Fitting a minibinder to a bacterial response regulator

This site poses a problem of mixed chemistry: aromatic and aliphatic side chains lie among charged ones, so a binder must cover an oily surface while accommodating the charges around it. The target is a response regulator, or possibly one domain of it, from the Rhizobium/Agrobacterium group.

Target sequence: MKSATAAATKRAQFGGFNFESECVDAISPPSRQTILVLEDDMLLALDMEDYLLNRGFYVQGPYARIDDALRDIPSSKLAGAIVDLNLNGEFSFPVIELLKSVQVPVIVCSGYAELPELKARLKGVPMLAKPWCPQKLDSLVREIFLIPNMTRA

Starting binder, 66 residues: SNMSLEEQFAELLRENGTPEESIALALAVLRTLDDERKRDFIEDHALMFRILAEEFRRNGGGRAAA

The two are predicted to dock like this:
């Protein structure tokens, strides 16, 4: 159970629970868009989390393991997900399929995004090459997470 | 191979060190897919294992390091 009543300070985030989160906006009811992050490299995960927080998203995770993400996704209210393909030798394809089945848009992050065979097999899946370029990430986030329902309704 | 798609996939994952609990979850996802998607799903994994193996060789993960 998440103790949503505890407003915690963002300055002290640990690997455990959102201990010390005192930001009252973090508990506010606006359906802020929550983005799931699946990345097992701690530095890359924190870098992506920092980017998303600075853009006004909430972040679910970062998750380092497929099973943790798979367990949480069915009960999650997600606007999108950014997932690495390779999590220390486990691949995120099951997570990508589950996200698709619940209609959560996915951006795939990969050090191999430019390989022609991989691009061919993942055609139709937005891909972000590692190391990611902020301008390209901004473009994908806008196209994939921020606009899809407002312009197509 | 004469093995079912599920057996082929589980063996691919196991041979490449995937933990059994993660194999079970991946199989649960595979079971939700039609046959064409199942084959694609398995081939995606196989491609990634090949890419990683090739990178391991190129980056000196074999005996060429140091």
């Amino acid at each position: 159970m998440k103790s949503a009543t505890a407003a915690a300070t963002k300055r002290a985030q640990f690997g455990g629970f959102n201990f010390e989160s005192e930001c009252v906006d973090a508990i506010s009811p606006p359906s802020r868009q929550t983005i799931l992050v699946l990345e097992d490299d701690m530095l890359l995960a924190l870098d992506m989390e920092d980017y998303l927080l600075n853009r006004g998203f909430y972040v679910q995770g970062p998750y380092a393991r497929i099973d943790d993400a798979l367990r949480d996704i069915p009960s999650s209210k997600l606007a999108g997900a950014i997932v690495d393909l390779n999590l220390n030798g486990e691949f995120s394809f099951p997570v990508i399929e589950l996200l698709k089945s619940v209609q959560v848009p996915v951006i795939v992050c990969s050090g191999y995004a430019e390989l022609p065979e991989l691009k061919a097999r993942l055609k139709g899946v937005p891909m972000l090459a590692k190391p990611w370029c902020p301008q390209k990430l901004d473009s994908l986030v806008r196209e994939i997470f921020l606009i899809p329902n407002m312009t197509r309704a | 191979s004469n093995m079912s798609l599920e057996e082929q996939f589980a063996e691919l994952l196991r041979e490449n060190g995937t933990p059994e609990e993660s194999i079970a979850l991946a199989l649960a996802v595979l079971r939700t897919l039609d046959d064409e998607r199942k084959r694609d799903f398995i081939e995606d994994h196989a491609l990634m294992f090949r890419i990683l193996a090739e990178e391991f060789r190129r980056n000196g993960g074999g005996r060429a390091a140091a």

The structures and effects here are computational, so every verdict comes from a prediction and none from an assay. Each mutant is made from, and compared with, the best design so far. Below, residues numbered up to 55 are the binder's, and all higher numbers are the target's.

Q: On binder helix 2, Glu21 lies near the like-charged Asp67, and Leu25 rests on Asp67 and Leu70. Is Glu21→Asp/Leu25→Met a predicted upgrade?

A: No, it's a sideways move, and it is not kept. Asp21 remains near Asp67 and Met25 meets the same partners, so these conservative edits probably change little.

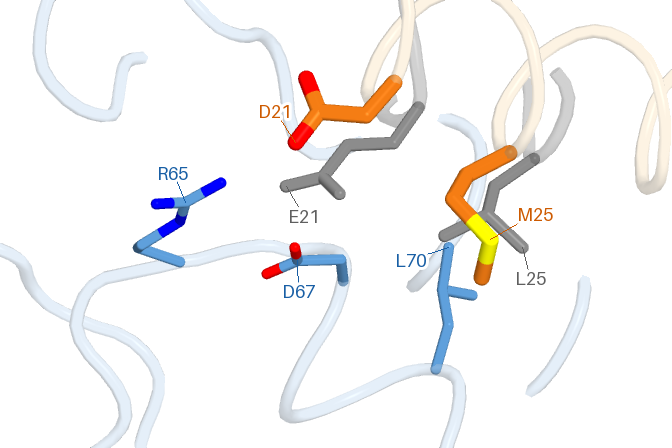
Glu21→Asp/Leu25→Met near Arg65, Asp67 and Leu70; in close-ups, old side chains are gray, new ones orange and target residues blue. Dashes in these pictures mark polar contacts in a single prediction; the description keeps to bonds found in a majority of the models.

Q: On helix 3, Phe41 covers Phe93, Pro94 and Glu97, while Leu47 meets Glu117, Leu118 and Arg121. Does Phe41→Ile/Leu47→Ile reduce predicted affinity?

A: No, it seems to increase, and both edits carry forward. Ile41 retains only Glu97 and Ile47 only Arg121. These contacts don't explain the gain, and neither edit can be credited alone.

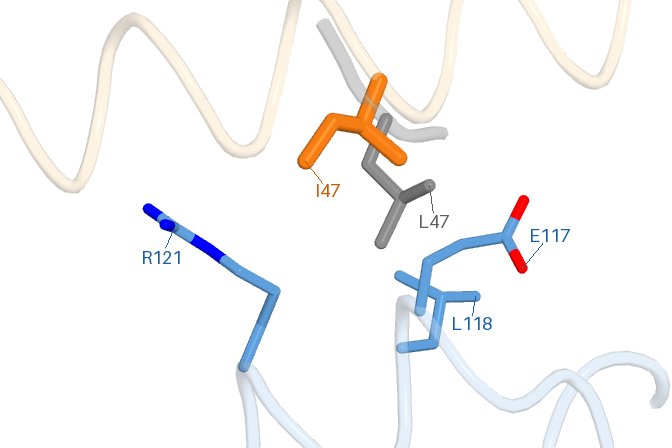
Leu47→Ile beside Glu117, Leu118 and Arg121.

Q: Ser22 on helix 2 touches Ile66 and hydrogen-bonds to Glu90; Leu52 on helix 3 contacts Phe91 and Tyr112. Gain, loss or no change from Ser22→Gly/Leu52→Ile?

A: A large predicted loss, with no reliable binding pose. Glycine removes the hydroxyl and may loosen the helix, while isoleucine's branch near the backbone may fit poorly.

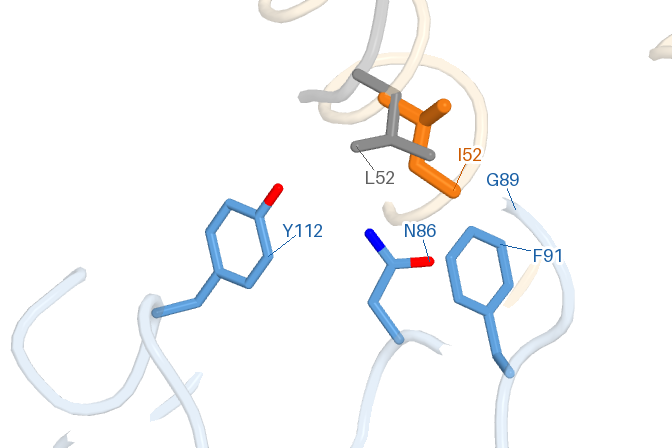
Leu52→Ile, overlaid on the earlier pose, near Phe91 and Tyr112.

Q: Helix 3 forms salt bridges from Arg37 to Glu97 and from Glu43 to Arg121, though Arg37 also lies near positive Lys100. What happens to binding with Arg37→His/Glu43→Asp?

A: Predicted binding deteriorates sharply. Both replacements only graze their partners. Shorter side chains probably cannot span these gaps, and histidine is mostly uncharged.

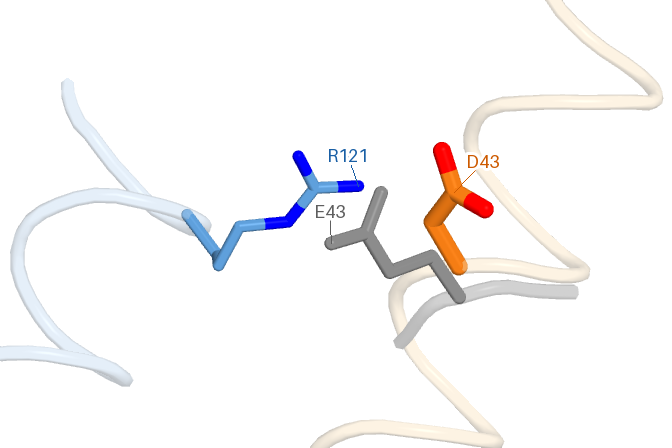
Glu43→Asp opposite Arg121.

Q: Phe49 on helix 3 leans on Phe91, as does Leu52, which also reaches Tyr112. Evaluate Phe49→Met/Leu52→Phe: better binder, worse binder, or equivalent?

A: A worse binder, by prediction. Met49 holds Phe91, but Phe52 merely brushes Asn86 and Phe91, suggesting an awkward fit for the ring. Elsewhere, Phe9 gains Pro94 and Asn16 hydrogen-bonds to the Gly89 backbone, while Asp40 loses its salt bridge to Arg121.

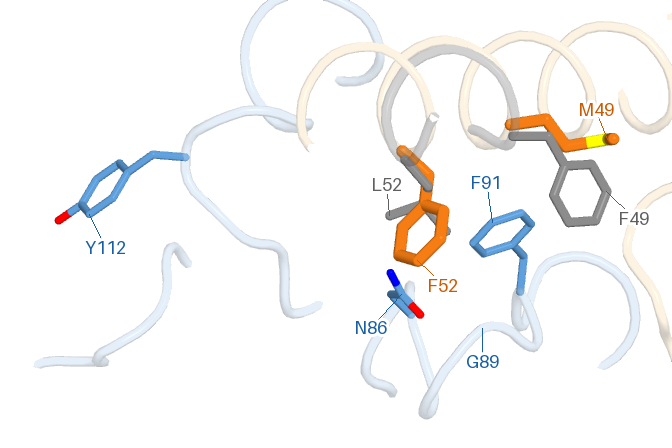
Phe49→Met/Leu52→Phe near Asn86, Phe91 and Tyr112.

Q: Glu21 neighbours Asp67, and His45 on helix 3 nestles against Phe91, Phe93 and Pro94. Does Glu21→Asp/His45→Asn leave binding better or worse?

A: Much worse, in the prediction. Asp21 scarcely reaches Asp67, and Asn45 keeps only Phe93. Since Asp21 appeared earlier without net harm, losing the ring at 45 is the likelier cause.

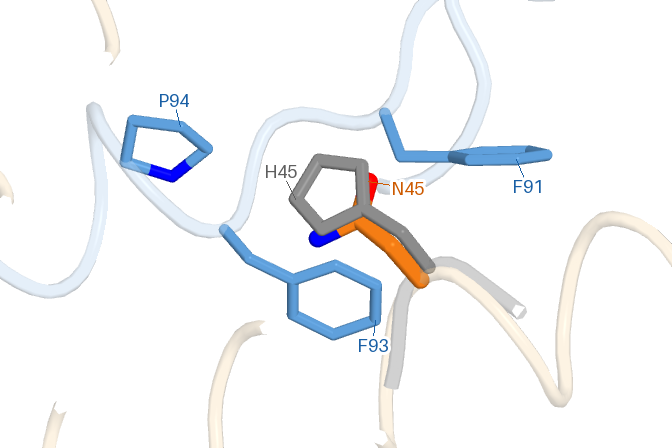
His45→Asn beside Phe91, Phe93 and Pro94.

Q: On helix 3, Ile41 touches Glu97, and Glu55 rests on Tyr112 and hydrogen-bonds to it. Is Ile41→Arg/Glu55→Leu an upgrade?

A: No, it's a steep predicted downgrade, without a dependable pose. Leucine cannot supply that hydrogen bond, and arginine may bring unwelcome charge to the edge of the oily patch.

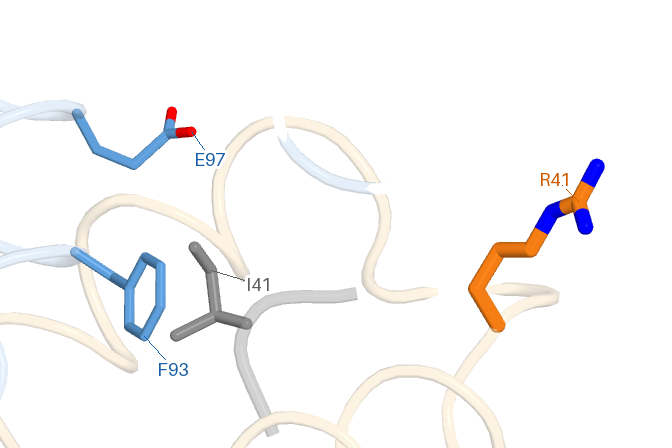
Ile41→Arg, overlaid on the earlier pose, near Phe93 and Glu97.

Q: Arg37 pairs with Glu97; Asp44 on helix 3 pairs with Arg121 and touches Phe93. Does Arg37→Glu/Asp44→Ser reduce predicted affinity?

A: Yes, it seems to fall greatly, and the binder's placement becomes uncertain. Neither salt bridge can form, and Glu37 would probably repel Glu97.

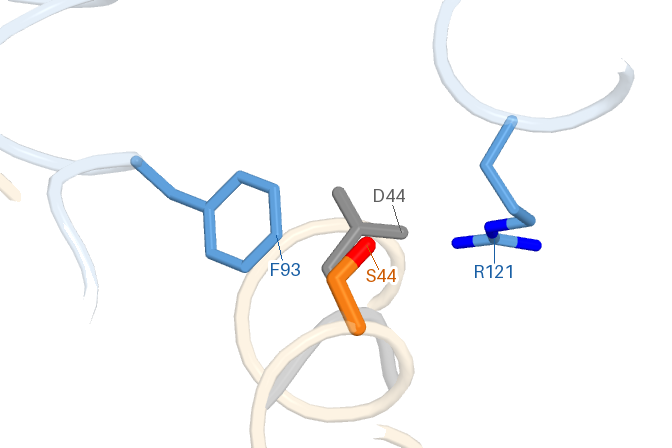
Asp44→Ser, overlaid on the earlier pose, near Phe93 and Arg121.

Q: Ala26 on helix 2 sits against Pro94, and Leu52 against Phe91 and Tyr112. Gain, loss or no change from Ala26→Val/Leu52→Tyr?

A: A predicted loss. Val26 still meets Pro94, while Tyr52 contacts Asn86, Gly89 and Phe91 but gives up Tyr112. As with phenylalanine, a ring at 52 may suit this spot less well than leucine.

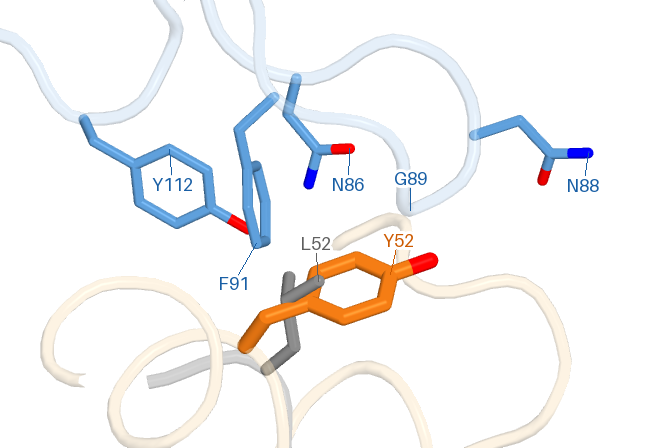
Leu52→Tyr near Asn86, Gly89, Phe91 and Tyr112.

Q: Val29 on helix 2 covers Pro94 and Leu98, and Leu33 in the following loop just grazes Glu97. What happens to binding with Val29→Ala/Leu33→His?

A: It is predicted to deteriorate badly, and no clear pose emerges. Alanine may leave the nonpolar patch underfilled, though histidine could also disturb the binder's own packing.

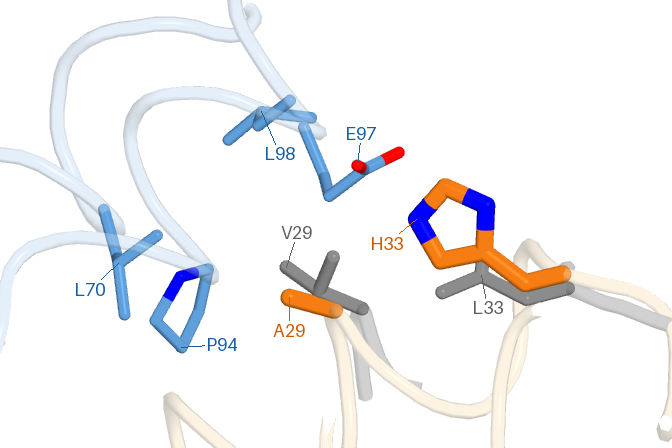
Val29→Ala/Leu33→His, overlaid on the earlier pose, near Pro94, Glu97 and Leu98.

Q: Ser22 meets Ile66 and hydrogen-bonds to Glu90, while Leu33 hardly reaches Glu97. Evaluate Ser22→Arg/Leu33→Phe: better, worse, or equivalent?

A: A far worse binder in the model, with no trustworthy pose. Despite the acids nearby, arginine may be too bulky for serine's place; the larger Phe33 could also contribute.

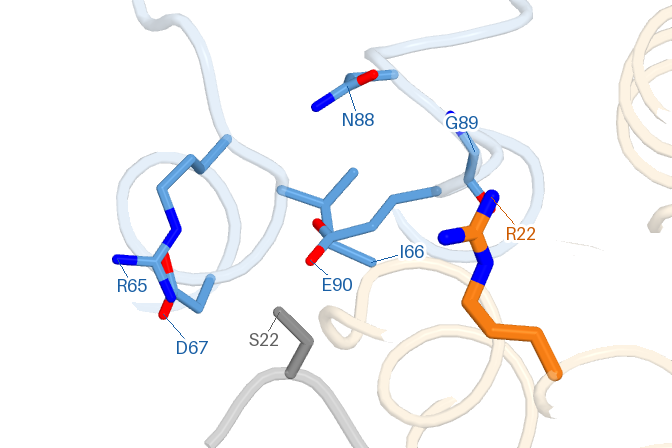
Ser22→Arg, overlaid on the earlier pose, near Ile66, Asp67 and Glu90.

Q: His45 lies against Phe91, Phe93 and Pro94, and Phe49 against Phe91. Does His45→Tyr/Phe49→Tyr leave binding better or worse?

A: Better, as predicted, and this becomes the best design so far. Tyr45 keeps all three partners and adds a hydrogen bond to the Phe91 backbone; Tyr49 stays on Phe91. A ring that both packs and hydrogen-bonds plausibly suits this site, although the edits were not tested separately.

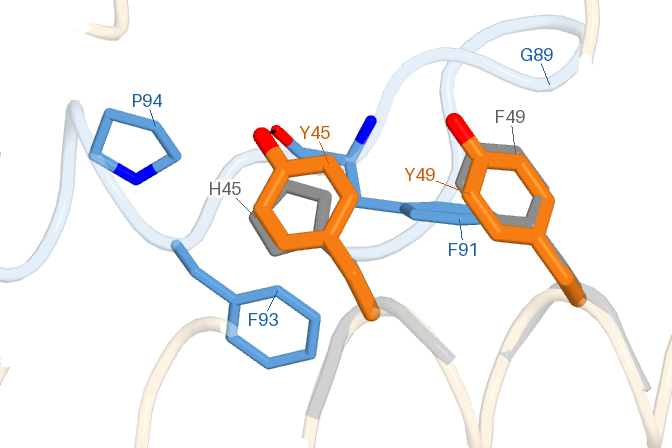
His45→Tyr/Phe49→Tyr beside Phe91, Phe93 and Pro94.

Q: Leu25 now contacts Asp67 and Arg71, while Asp44 touches Phe93 and pairs with Arg121. Is Leu25→Tyr/Asp44→Met an upgrade?

A: No, the predicted move is sideways, and it is not kept. Tyr25 adds Leu70, and Met44 lies against Phe93, Leu118, Arg121 and Leu122. That packing may offset losing both the salt bridge at 44 and Asp40's hydrogen bond to the Arg121 backbone.

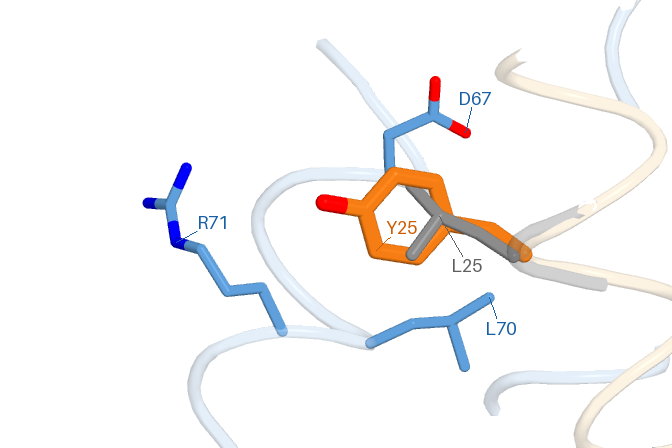
Leu25→Tyr beside Asp67, Leu70 and Arg71.

Q: On helix 3, Met48 reaches among Phe91, Phe93, Tyr112 and Leu118, and Arg50 forms a salt bridge with Glu117. Does Met48→Thr/Arg50→Asn reduce predicted affinity?

A: Yes, it seems to drop steeply, leaving no convincing pose. Threonine is probably too short to fill the hydrophobic hollow, and asparagine has no charge to offer Glu117.

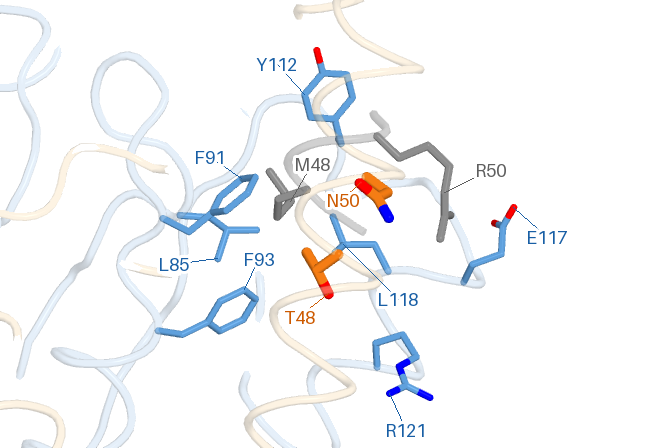
Met48→Thr/Arg50→Asn near Phe91, Phe93, Tyr112, Glu117 and Leu118.

Q: Asp40 on helix 3 holds Arg121 by a salt bridge and a backbone hydrogen bond; Asp44 also pairs with it and touches Phe93. Gain, loss or no change from Asp40→Tyr/Asp44→Gln?

A: A large computed loss. The binder shifts, and neither new residue makes a lasting target contact. Removing both acids may release Arg121, without the compensating packing that Met44 offered.

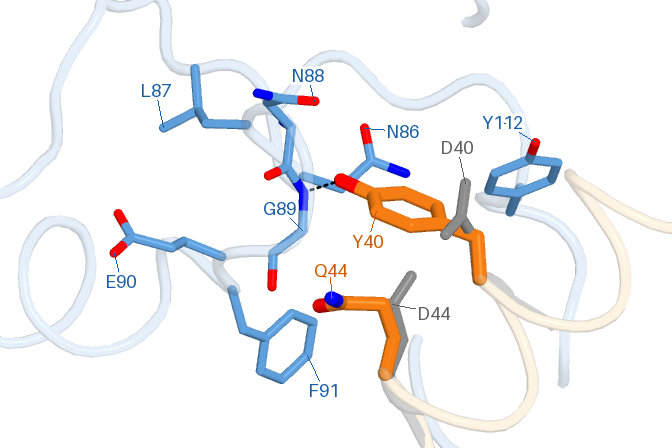
Asp40→Tyr/Asp44→Gln, with the old binder overlaid on the new pose, shown with Asn86, Glu90, Phe91 and Tyr112.

Q: Ala26 touches Pro94; Tyr45 covers Phe91, Phe93 and Pro94 and hydrogen-bonds to the Phe91 backbone. What happens to binding with Ala26→Ser/Tyr45→Asn?

A: Predicted binding deteriorates. Ser26 keeps Pro94, but Asn45 only skims the two phenylalanines, again suggesting the value of a ring. Pro19 and Ser22 pick up Glu90, and Leu25 trades Arg71 for Leu70.

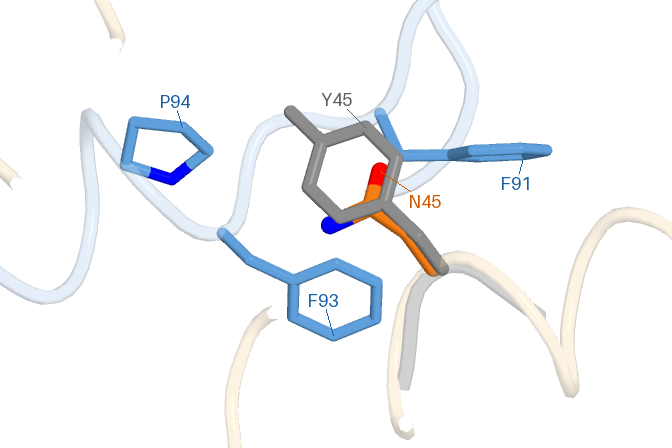
Tyr45→Asn beside Phe91, Phe93 and Pro94.

Q: Tyr45 has that same packing and hydrogen bond, and Leu52 now rests on Phe91 alone. Evaluate Tyr45→Ile/Leu52→Val: better, worse, or equivalent?

A: Predicted to be a much worse binder. The pose moves: Ile45 meets Phe93, Pro94 and Glu97, and Val52 meets Phe91, Phe93 and Tyr112. Leu13, Ser22 and Leu25 gain packing, but Ala26 and Val29 leave Pro94, and Ser22 loses its hydrogen bond to Asp67. Oily contact alone apparently cannot preserve the fit.

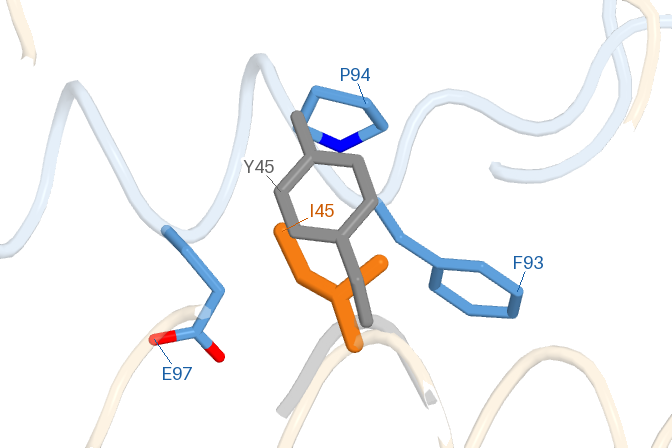
Tyr45→Ile, with the old binder overlaid on the new pose, near Phe93, Pro94 and Glu97.

Q: Val29 covers Pro94 and Leu98, and Glu55 packs against and hydrogen-bonds to Tyr112. Does Val29→Glu/Glu55→Leu leave binding better or worse?

A: Far worse by prediction, with no settled pose. Glu29 would put an acid on a nonpolar patch near Glu97, and Leu55 again forfeits the hydrogen bond. Either could be responsible.

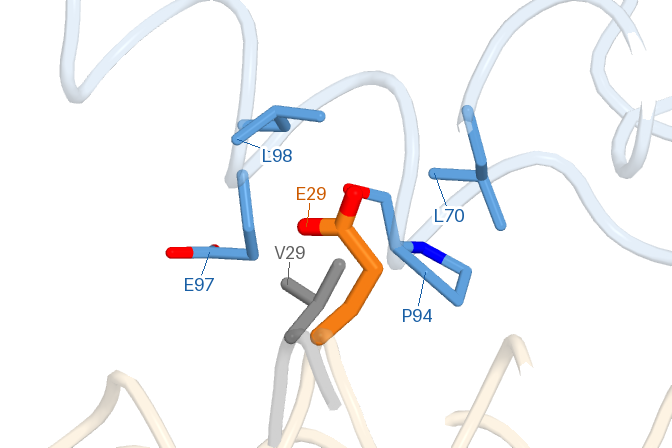
Val29→Glu, overlaid on the earlier pose, near Pro94, Glu97 and Leu98.

The best design overall carries Phe41→Ile/His45→Tyr/Leu47→Ile/Phe49→Tyr. It is predicted to bind far better than the start, with a confidently modelled interface.

Final binder: SNMSLEEQFAELLRENGTPEESIALALAVLRTLDDERKRDIIEDYAIMYRILAEEFRRNGGGRAAA

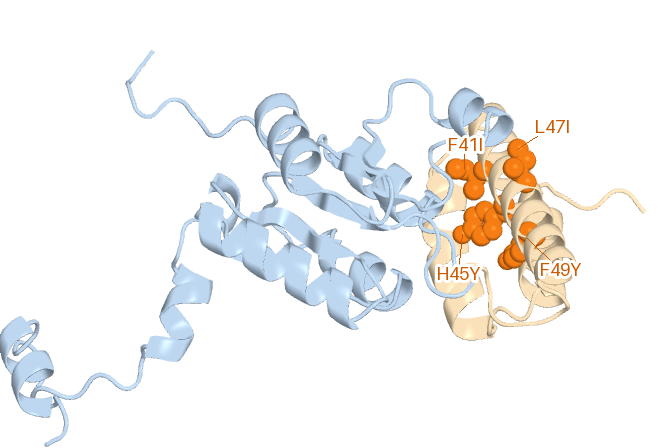
The whole final complex, with the target pale blue, the binder pale orange and side chains that differ from the start as orange spheres.

What does this target want? Because edits came in pairs, single-position preferences are inferences. The predictions favor a hydrophobic centre on helix 3: a hydrogen-bonding aromatic at 45, a long nonpolar side chain at 48, and Tyr49 and Leu52 against Phe91. Isoleucines at 41 and 47 flank this centre, and Ile51 covers Tyr112 and Leu115. On helix 2, they favor a small polar residue at 22 and nonpolar Ala26 and Val29 over Pro94.

Around the rim, they favor arginines at 37 and 50 for Glu97 and Glu117, acids at 40, 43 and 44 for Arg121, and Glu55 for Tyr112. Position 25 appears tolerant, and methionine may serve at 44. The predictions argue against shortening or reversing the charged partners, removing the ring at 45, shrinking 48, shrinking or charging 29, and replacing Leu52 with a ring, isoleucine or valine.